Interviewer: The target is acylphosphatase from Acinetobacter: MQQGFYLTVMGKVQGVGYRRWFAKQAQAKGLTGYVKNLANGEVEAVIYGERCAVQEMLDQSLVGPSRAEVTYLHYRSYDQTDDQGFSIVR

The starting antibody Fv, numbered sequentially along each chain, is: VH: EVQLVESGGGLVQPGGSLRLSCATSGYIPLTDYIHWVRQAPGKGLEWVASILYYNGYTNYNQRFKGRFTISLDKSKRTAYLQMNSLRAEDTAVYYCASIDVFGVSYWGQGTLVTVSS VL: DIQMTQSPSSLSASVGDRVTITCRASQSLDDRGQSNVHWYQQKPGKAPKVLISYVSSLQSGVPSRFSGSGSGTDFTLTISSLQPEDFATYYCQHYYRGVLTFGQGTKVEIK

Designer: Every structure and outcome here is computed, and none has been confirmed by experiment.

Interviewer: Heavy Val101 in CDR-H3 rests against target Phe5, Leu58 and Tyr75, and light Tyr54 in CDR-L2 against target Phe5 and Ser77. Would heavy V101Q with light Y54F hurt binding?

Designer: Yes, it's predicted to hurt badly, leaving no reliable bound structure. A polar glutamine may suit that hydrophobic patch poorly, though the lost tyrosine hydroxyl could also matter. The starting design remains the template, our best so far.

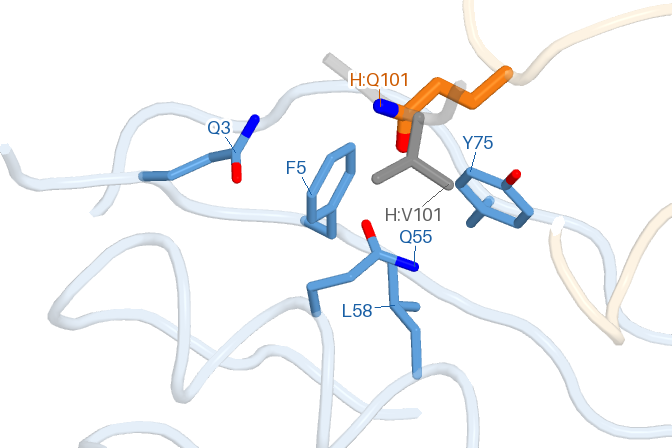
Heavy V101Q is shown near target Phe5, Leu58 and Tyr75, with the old side chain gray, the new one orange and target residues blue. Each close-up shows one of several predicted models, with close polar atoms joined by dashes; the discussion ignores those that don't recur across predictions.

Interviewer: Heavy Asn55 in CDR-H2 grazes target Val70 and Thr71, while heavy Phe102 lies against target Gln3, Phe5, Arg51, Val54 and Gln55. Does heavy N55L with F102W do anything?

Designer: Not really, it's predicted to be neutral, so neither is kept. The leucine stays peripheral, and the tryptophan covers the same patch while hydrogen-bonding to target Gln55. There seems to be room for a larger aromatic.

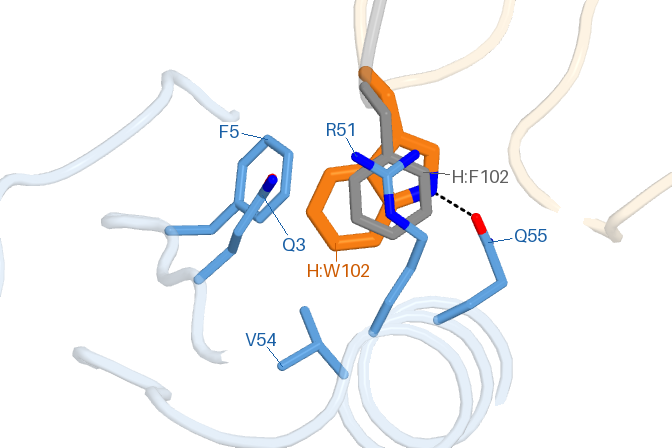
Heavy F102W is shown with target Gln3, Phe5, Arg51, Val54 and Gln55.

Interviewer: Light Arg32 in CDR-L1 packs against and hydrogen-bonds to target Tyr6, and forms a salt bridge with target Glu44. How does light R32K compare with the template?

Designer: It probably outperforms it by far, and becomes the template. Lysine gives up the hydrogen bond but keeps the packing and salt bridge. Nearby, light Leu29 and Gln34 gain backbone hydrogen bonds to target Arg76 and Ser77 respectively, so the slimmer cation may let the loop settle closer.

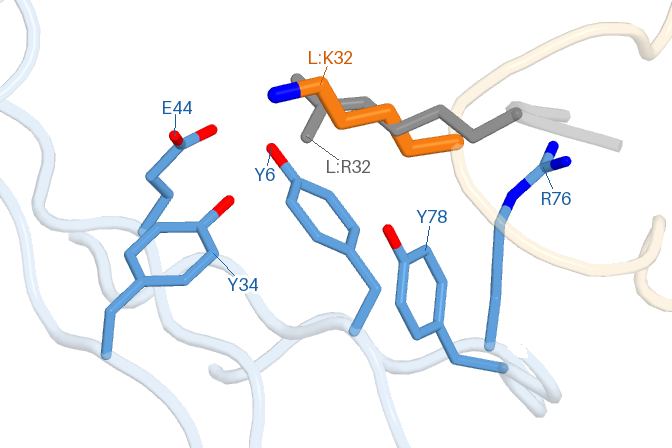
Light R32K is shown with target Tyr6, Tyr34, Glu44 and Arg76.

Interviewer: Heavy Leu30 in CDR-H1 meets target Asp59 through packing and a backbone hydrogen bond. Would heavy L30H, with F102V at the Phe5 patch, strengthen the grip?

Designer: No, the predicted grip is much weaker. Histidine retains the contacts with target Asp59, but valine hardly reaches target Gln3 and Phe5. Losing the ring's coverage is the likelier cause, although neither substitution appears alone.

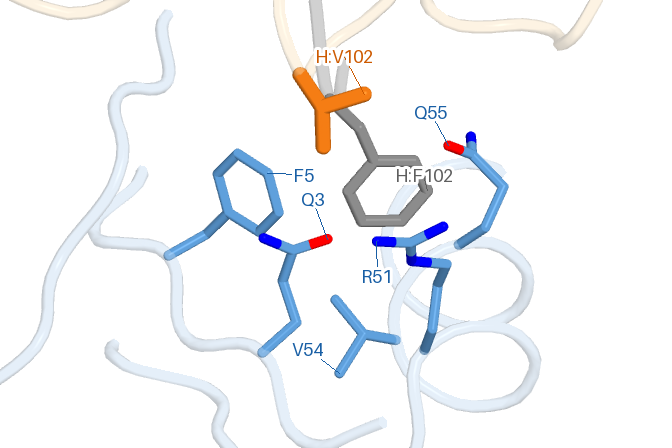
Heavy F102V is shown with target Gln3, Phe5, Arg51 and Gln55.

Interviewer: Light Gln34 lies against target Ser77, with their backbones hydrogen-bonded. What do light Q34N and heavy L30S, beside target Asp59, do to affinity?

Designer: Predicted affinity increases, and both join the template. Serine still touches target Asp59. Asparagine keeps the old contacts and adds hydrogen bonds to target Arg76, Ser77 and Asp79. The shorter amide seems well placed along this strand, but the credit belongs to the pair.

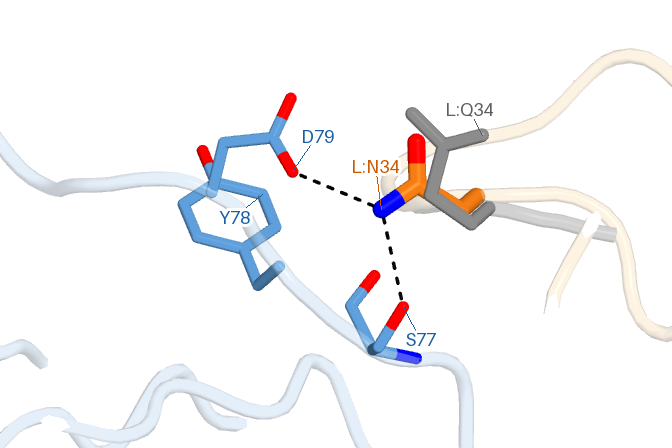
Light Q34N is shown with target Ser77, Tyr78 and Asp79.

Interviewer: Heavy Tyr33 only brushes target Tyr72, and heavy Phe102 now covers target Gln3, Phe5 and Arg51. Would heavy Y33W with F102E hurt?

Designer: Yes, the prediction is far worse. Tryptophan settles against target Tyr72, and glutamate gains a salt bridge to target Arg51 and a hydrogen bond to Gln55. But the ring's packing goes, as do several CDR-H1 contacts with target Gln55 and Asp59. The polar bonds probably cannot replace that buried surface.

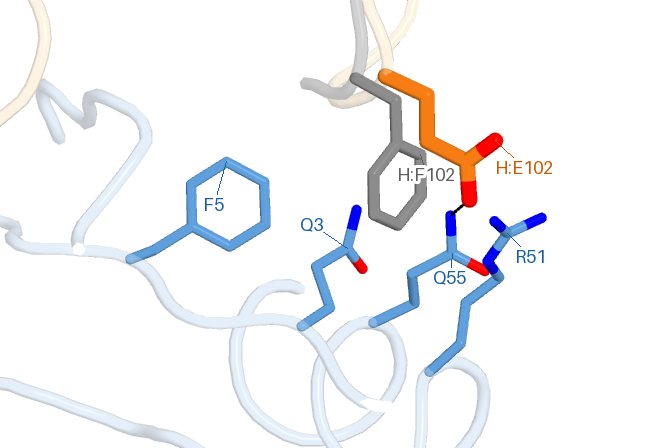
Heavy F102E is shown with target Gln3, Phe5, Arg51 and Gln55.

Interviewer: Heavy Tyr57 in CDR-H2 leans on target Thr71 and Tyr72. Does heavy Y57N affect binding at all?

Designer: It looks neutral in the prediction, and the template stands. Asparagine only skims target Thr71 and some neighboring contacts fade, while heavy Thr31 regains a backbone hydrogen bond to target Asp59. This ring appears dispensable.

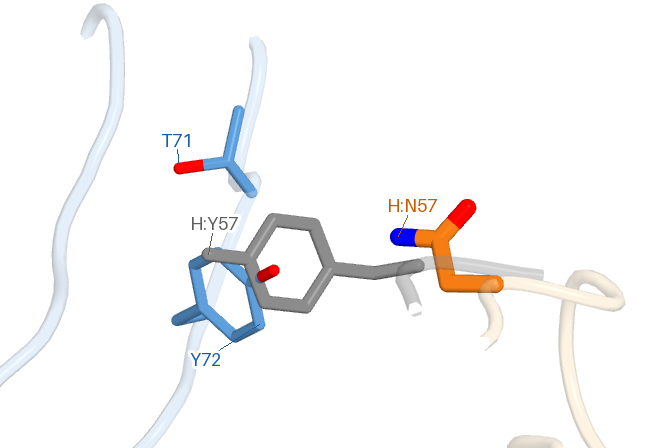
Heavy Y57N is shown with target Thr71 and Tyr72.

Interviewer: Light Lys32 contacts target Tyr6, Glu44 and, through a backbone hydrogen bond, Arg76. Light Val99 in CDR-L3 has no lasting target contact. How does light K32H with V99S compare?

Designer: It probably matches the template, which stays. Histidine keeps only the packing against target Tyr6, and serine makes no steady contact. The contacts don't explain why losing the salt bridge carries no apparent cost.

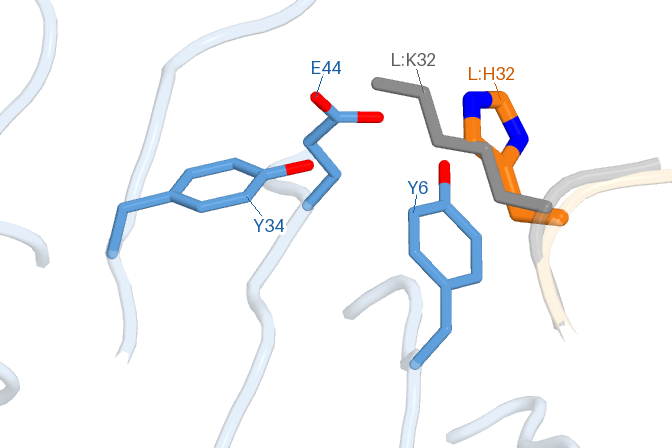
Light K32H is shown with target Tyr6, Tyr34 and Glu44.

Interviewer: Would light K32H alone, replacing that same lysine, strengthen the grip?

Designer: No, it's expected to weaken it greatly. Histidine hydrogen-bonds to target Tyr6, but the salt bridge goes, and light positions 32, 34 and 35 lose hydrogen bonds to target Arg76. Lysine may help anchor the loop. The previous candidate suggests that light V99S can compensate, perhaps indirectly.

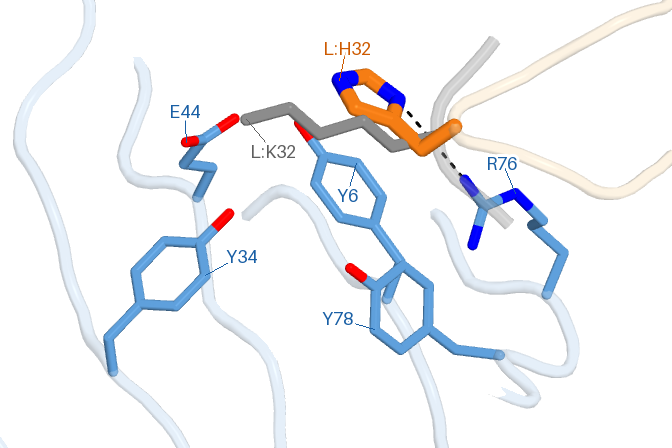
Light K32H is shown with target Tyr6, Glu44, Arg76 and Tyr78.

Interviewer: Heavy Ser30 touches target Asp59, and light Tyr54 now lies against target Arg76 and Ser77. What is the effect of heavy S30T with light Y54R?

Designer: Computed affinity drops sharply. Threonine hydrogen-bonds to target Asp59, but the new arginine packs only against target Ser77, and CDR-L1 loses hydrogen bonds to target Arg76 and Asp79. A positive charge so near target Arg76 may be unwelcome.

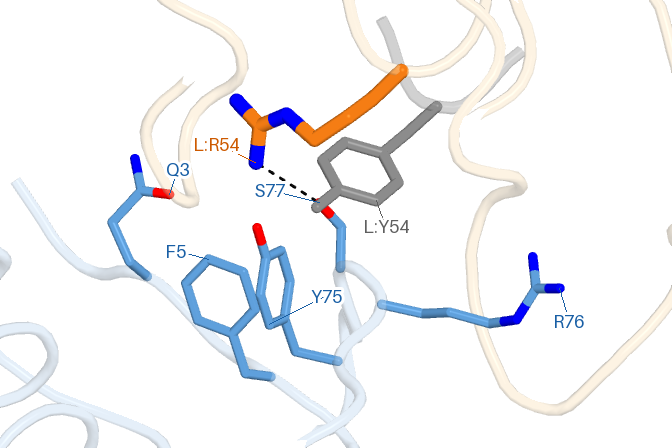
Light Y54R is shown with target Phe5, Arg76 and Ser77.

Interviewer: Heavy Tyr54 in CDR-H2 covers target Leu62 and Val63 on the helix. Would heavy Y54L hurt, combined with light K32M at the Glu44 salt bridge?

Designer: Yes, it's predicted to hurt severely, with no trustworthy binding arrangement. Methionine cannot form a salt bridge, and leucine offers the helix less surface. Either could be responsible.

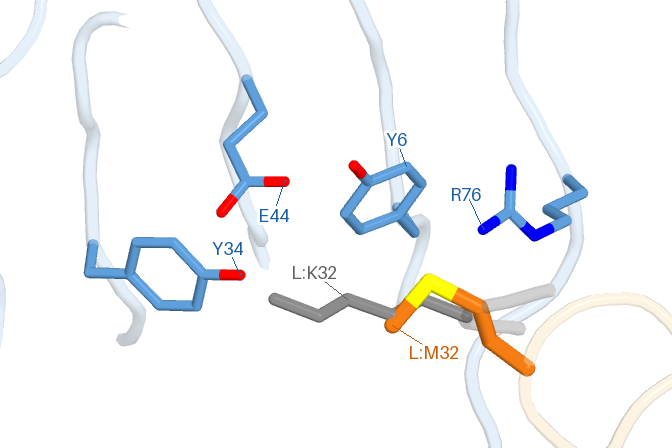
Light K32M is shown with target Tyr6, Tyr34, Glu44 and Arg76.

Interviewer: Light Asn34 hydrogen-bonds to target Arg76, Ser77 and Asp79, and light Asn36 to the backbone of target Tyr75. Does light N34R with N36P change anything?

Designer: Yes, modelled binding is far weaker, again without a dependable complex. Arginine is much longer than asparagine, while proline lacks the amide and restricts the backbone. Together they plausibly break the loop's fit to the strand.

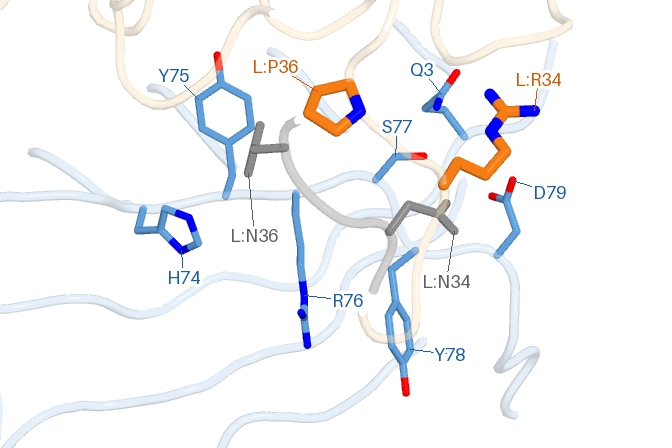
Light N34R and N36P are shown with target Tyr75, Arg76, Ser77 and Asp79.

Interviewer: How does light Y54R compare by itself, replacing the ring against target Arg76 and Ser77?

Designer: It probably underperforms the template by a wide margin, so it needs no help from heavy S30T to do damage. Packing against target Arg76 disappears, and light Lys32 and Asn34 lose hydrogen bonds to the strand. The tyrosine may brace that network where a flexible cation cannot.

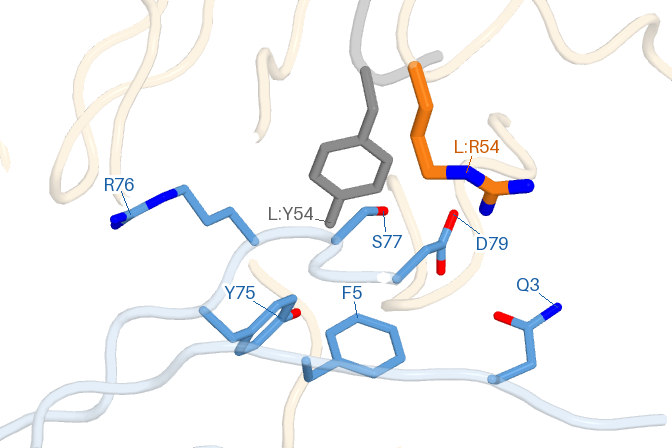
Light Y54R is shown with target Tyr75, Arg76, Ser77 and Asp79.

Interviewer: Take heavy Ser30 by target Asp59 again, and light Asn34 in its hydrogen-bond network. Would heavy S30R with light N34Y tighten the grip?

Designer: No, the predicted grip loosens a great deal. Arginine reaches target Asp59 and Val63. Tyrosine lies along target Arg76, Ser77 and Tyr78 and still hydrogen-bonds to Asp79, but the loop's hydrogen bonds to Arg76 and Ser77 largely vanish. Bulk may prevent a close approach, though the pair can't be separated.

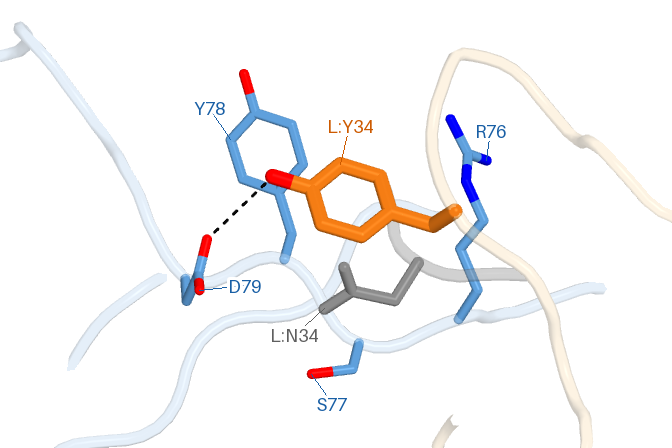
Light N34Y is shown with target Arg76, Ser77, Tyr78 and Asp79.

Interviewer: Heavy Phe102 covers target Gln3, Phe5 and Arg51, and light Tyr54 meets target Arg76 and Ser77. What do heavy F102Y and light Y54L do to affinity?

Designer: Predicted affinity falls steeply. The new tyrosine preserves the phenylalanine's contacts, whereas leucine scarcely reaches target Ser77, and heavy Thr31 loses its hydrogen bond to target Gln55. I suspect the missing light-chain ring, without clearing the added hydroxyl.

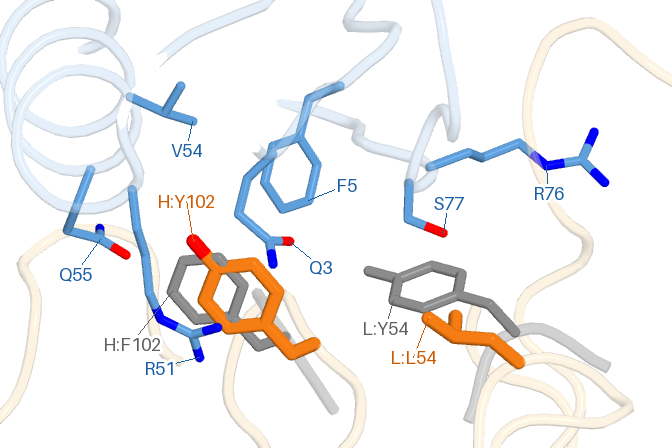
Heavy F102Y and light Y54L are shown with target Gln3, Phe5, Arg51, Arg76 and Ser77.

Interviewer: Heavy Pro29 in CDR-H1 rests on target Gln55, and light Val99 has no steady contact. Would heavy P29S with light V99S hurt?

Designer: No, it should help, actually, and both enter the template. Heavy Ser29 only grazes target Gln55 and Asp59, and light Ser99 stays off the target. Light Tyr95 gains a hydrogen bond to target Tyr75, while heavy Tyr27 loses one to Asp59. The benefit may come from loop shape, as direct contacts explain little.

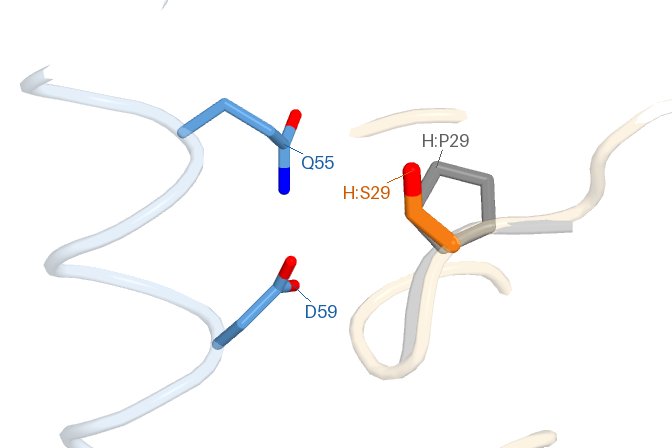
Heavy P29S is shown with target Gln55 and Asp59.

Interviewer: Light Tyr96 in CDR-L3 makes only glancing contact with target His74. Does light Y96L matter?

Designer: Yes, it weakens predicted binding. Leucine is just as marginal against target His74, but light Lys32 and Tyr95 lose their hydrogen bonds to target Arg76 and Tyr75 respectively. The ring may support its neighbors.

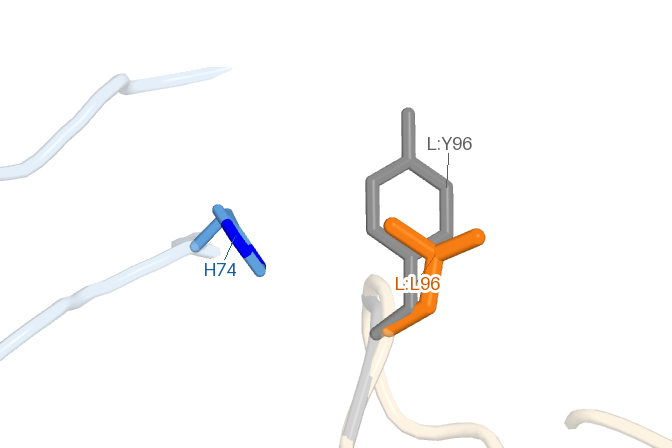
Light Y96L is shown with target His74.

Interviewer: Light Tyr95 packs against target His74 and Tyr75, hydrogen-bonding to the latter. How does light Y95W compare?

Designer: It probably matches the template and isn't kept. Tryptophan preserves the packing without the hydrogen bond, suggesting that aromatic surface is enough here.

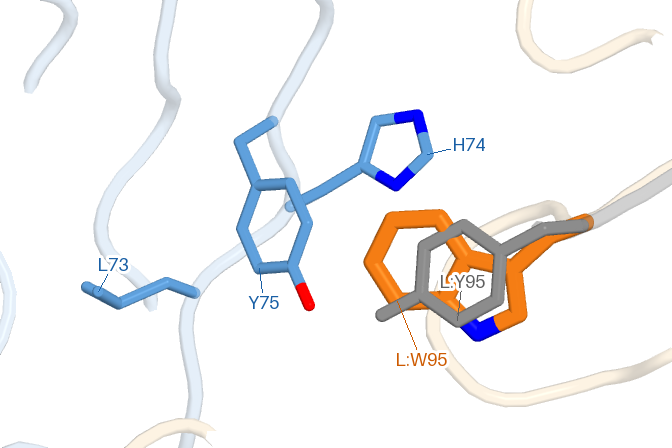
Light Y95W is shown with target Leu73, His74 and Tyr75.

Interviewer: Which design is best overall?

Designer: The one carrying heavy P29S and L30S with light R32K, Q34N and V99S. It has a confidently modelled interface and is predicted to bind far better than the start: VH: EVQLVESGGGLVQPGGSLRLSCATSGYISSTDYIHWVRQAPGKGLEWVASILYYNGYTNYNQRFKGRFTISLDKSKRTAYLQMNSLRAEDTAVYYCASIDVFGVSYWGQGTLVTVSS VL: DIQMTQSPSSLSASVGDRVTITCRASQSLDDKGNSNVHWYQQKPGKAPKVLISYVSSLQSGVPSRFSGSGSGTDFTLTISSLQPEDFATYYCQHYYRGSLTFGQGTKVEIK

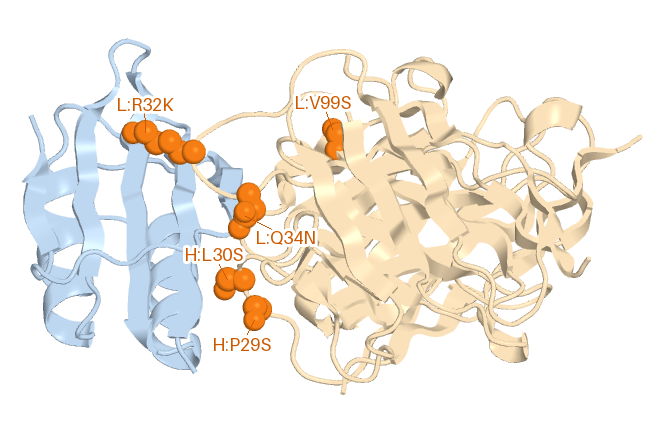
The whole final complex is shown with the target pale blue, the binder pale orange and side chains that differ from the start as orange spheres.

Interviewer: So what does this target want from a binder?

Designer: The predictions favor a light chain fitted closely to the target stretch from His74 to Asp79. That means lysine at light 32 facing target Tyr6 and Glu44, tyrosine at light 54, and an aromatic at light 95 supported by Tyr96. They also favor compact amides at light 34 and 36, and hydrophobic cover around target Phe5 from heavy Val101 and a ring at heavy 102, although that evidence comes from paired substitutions. Serines at heavy 29, heavy 30 and light 99 likewise arrive with partners, while heavy 57 seems tolerant.

The clearest things to avoid are arginine at light 54, leucine at light 96, and histidine at light 32 without Ser99. Bulk at light 34, proline at light 36, and small or charged residues at heavy 102 are also suspect. Throughout, an added contact seems worth little if it disturbs the hydrogen bonds around target Arg76.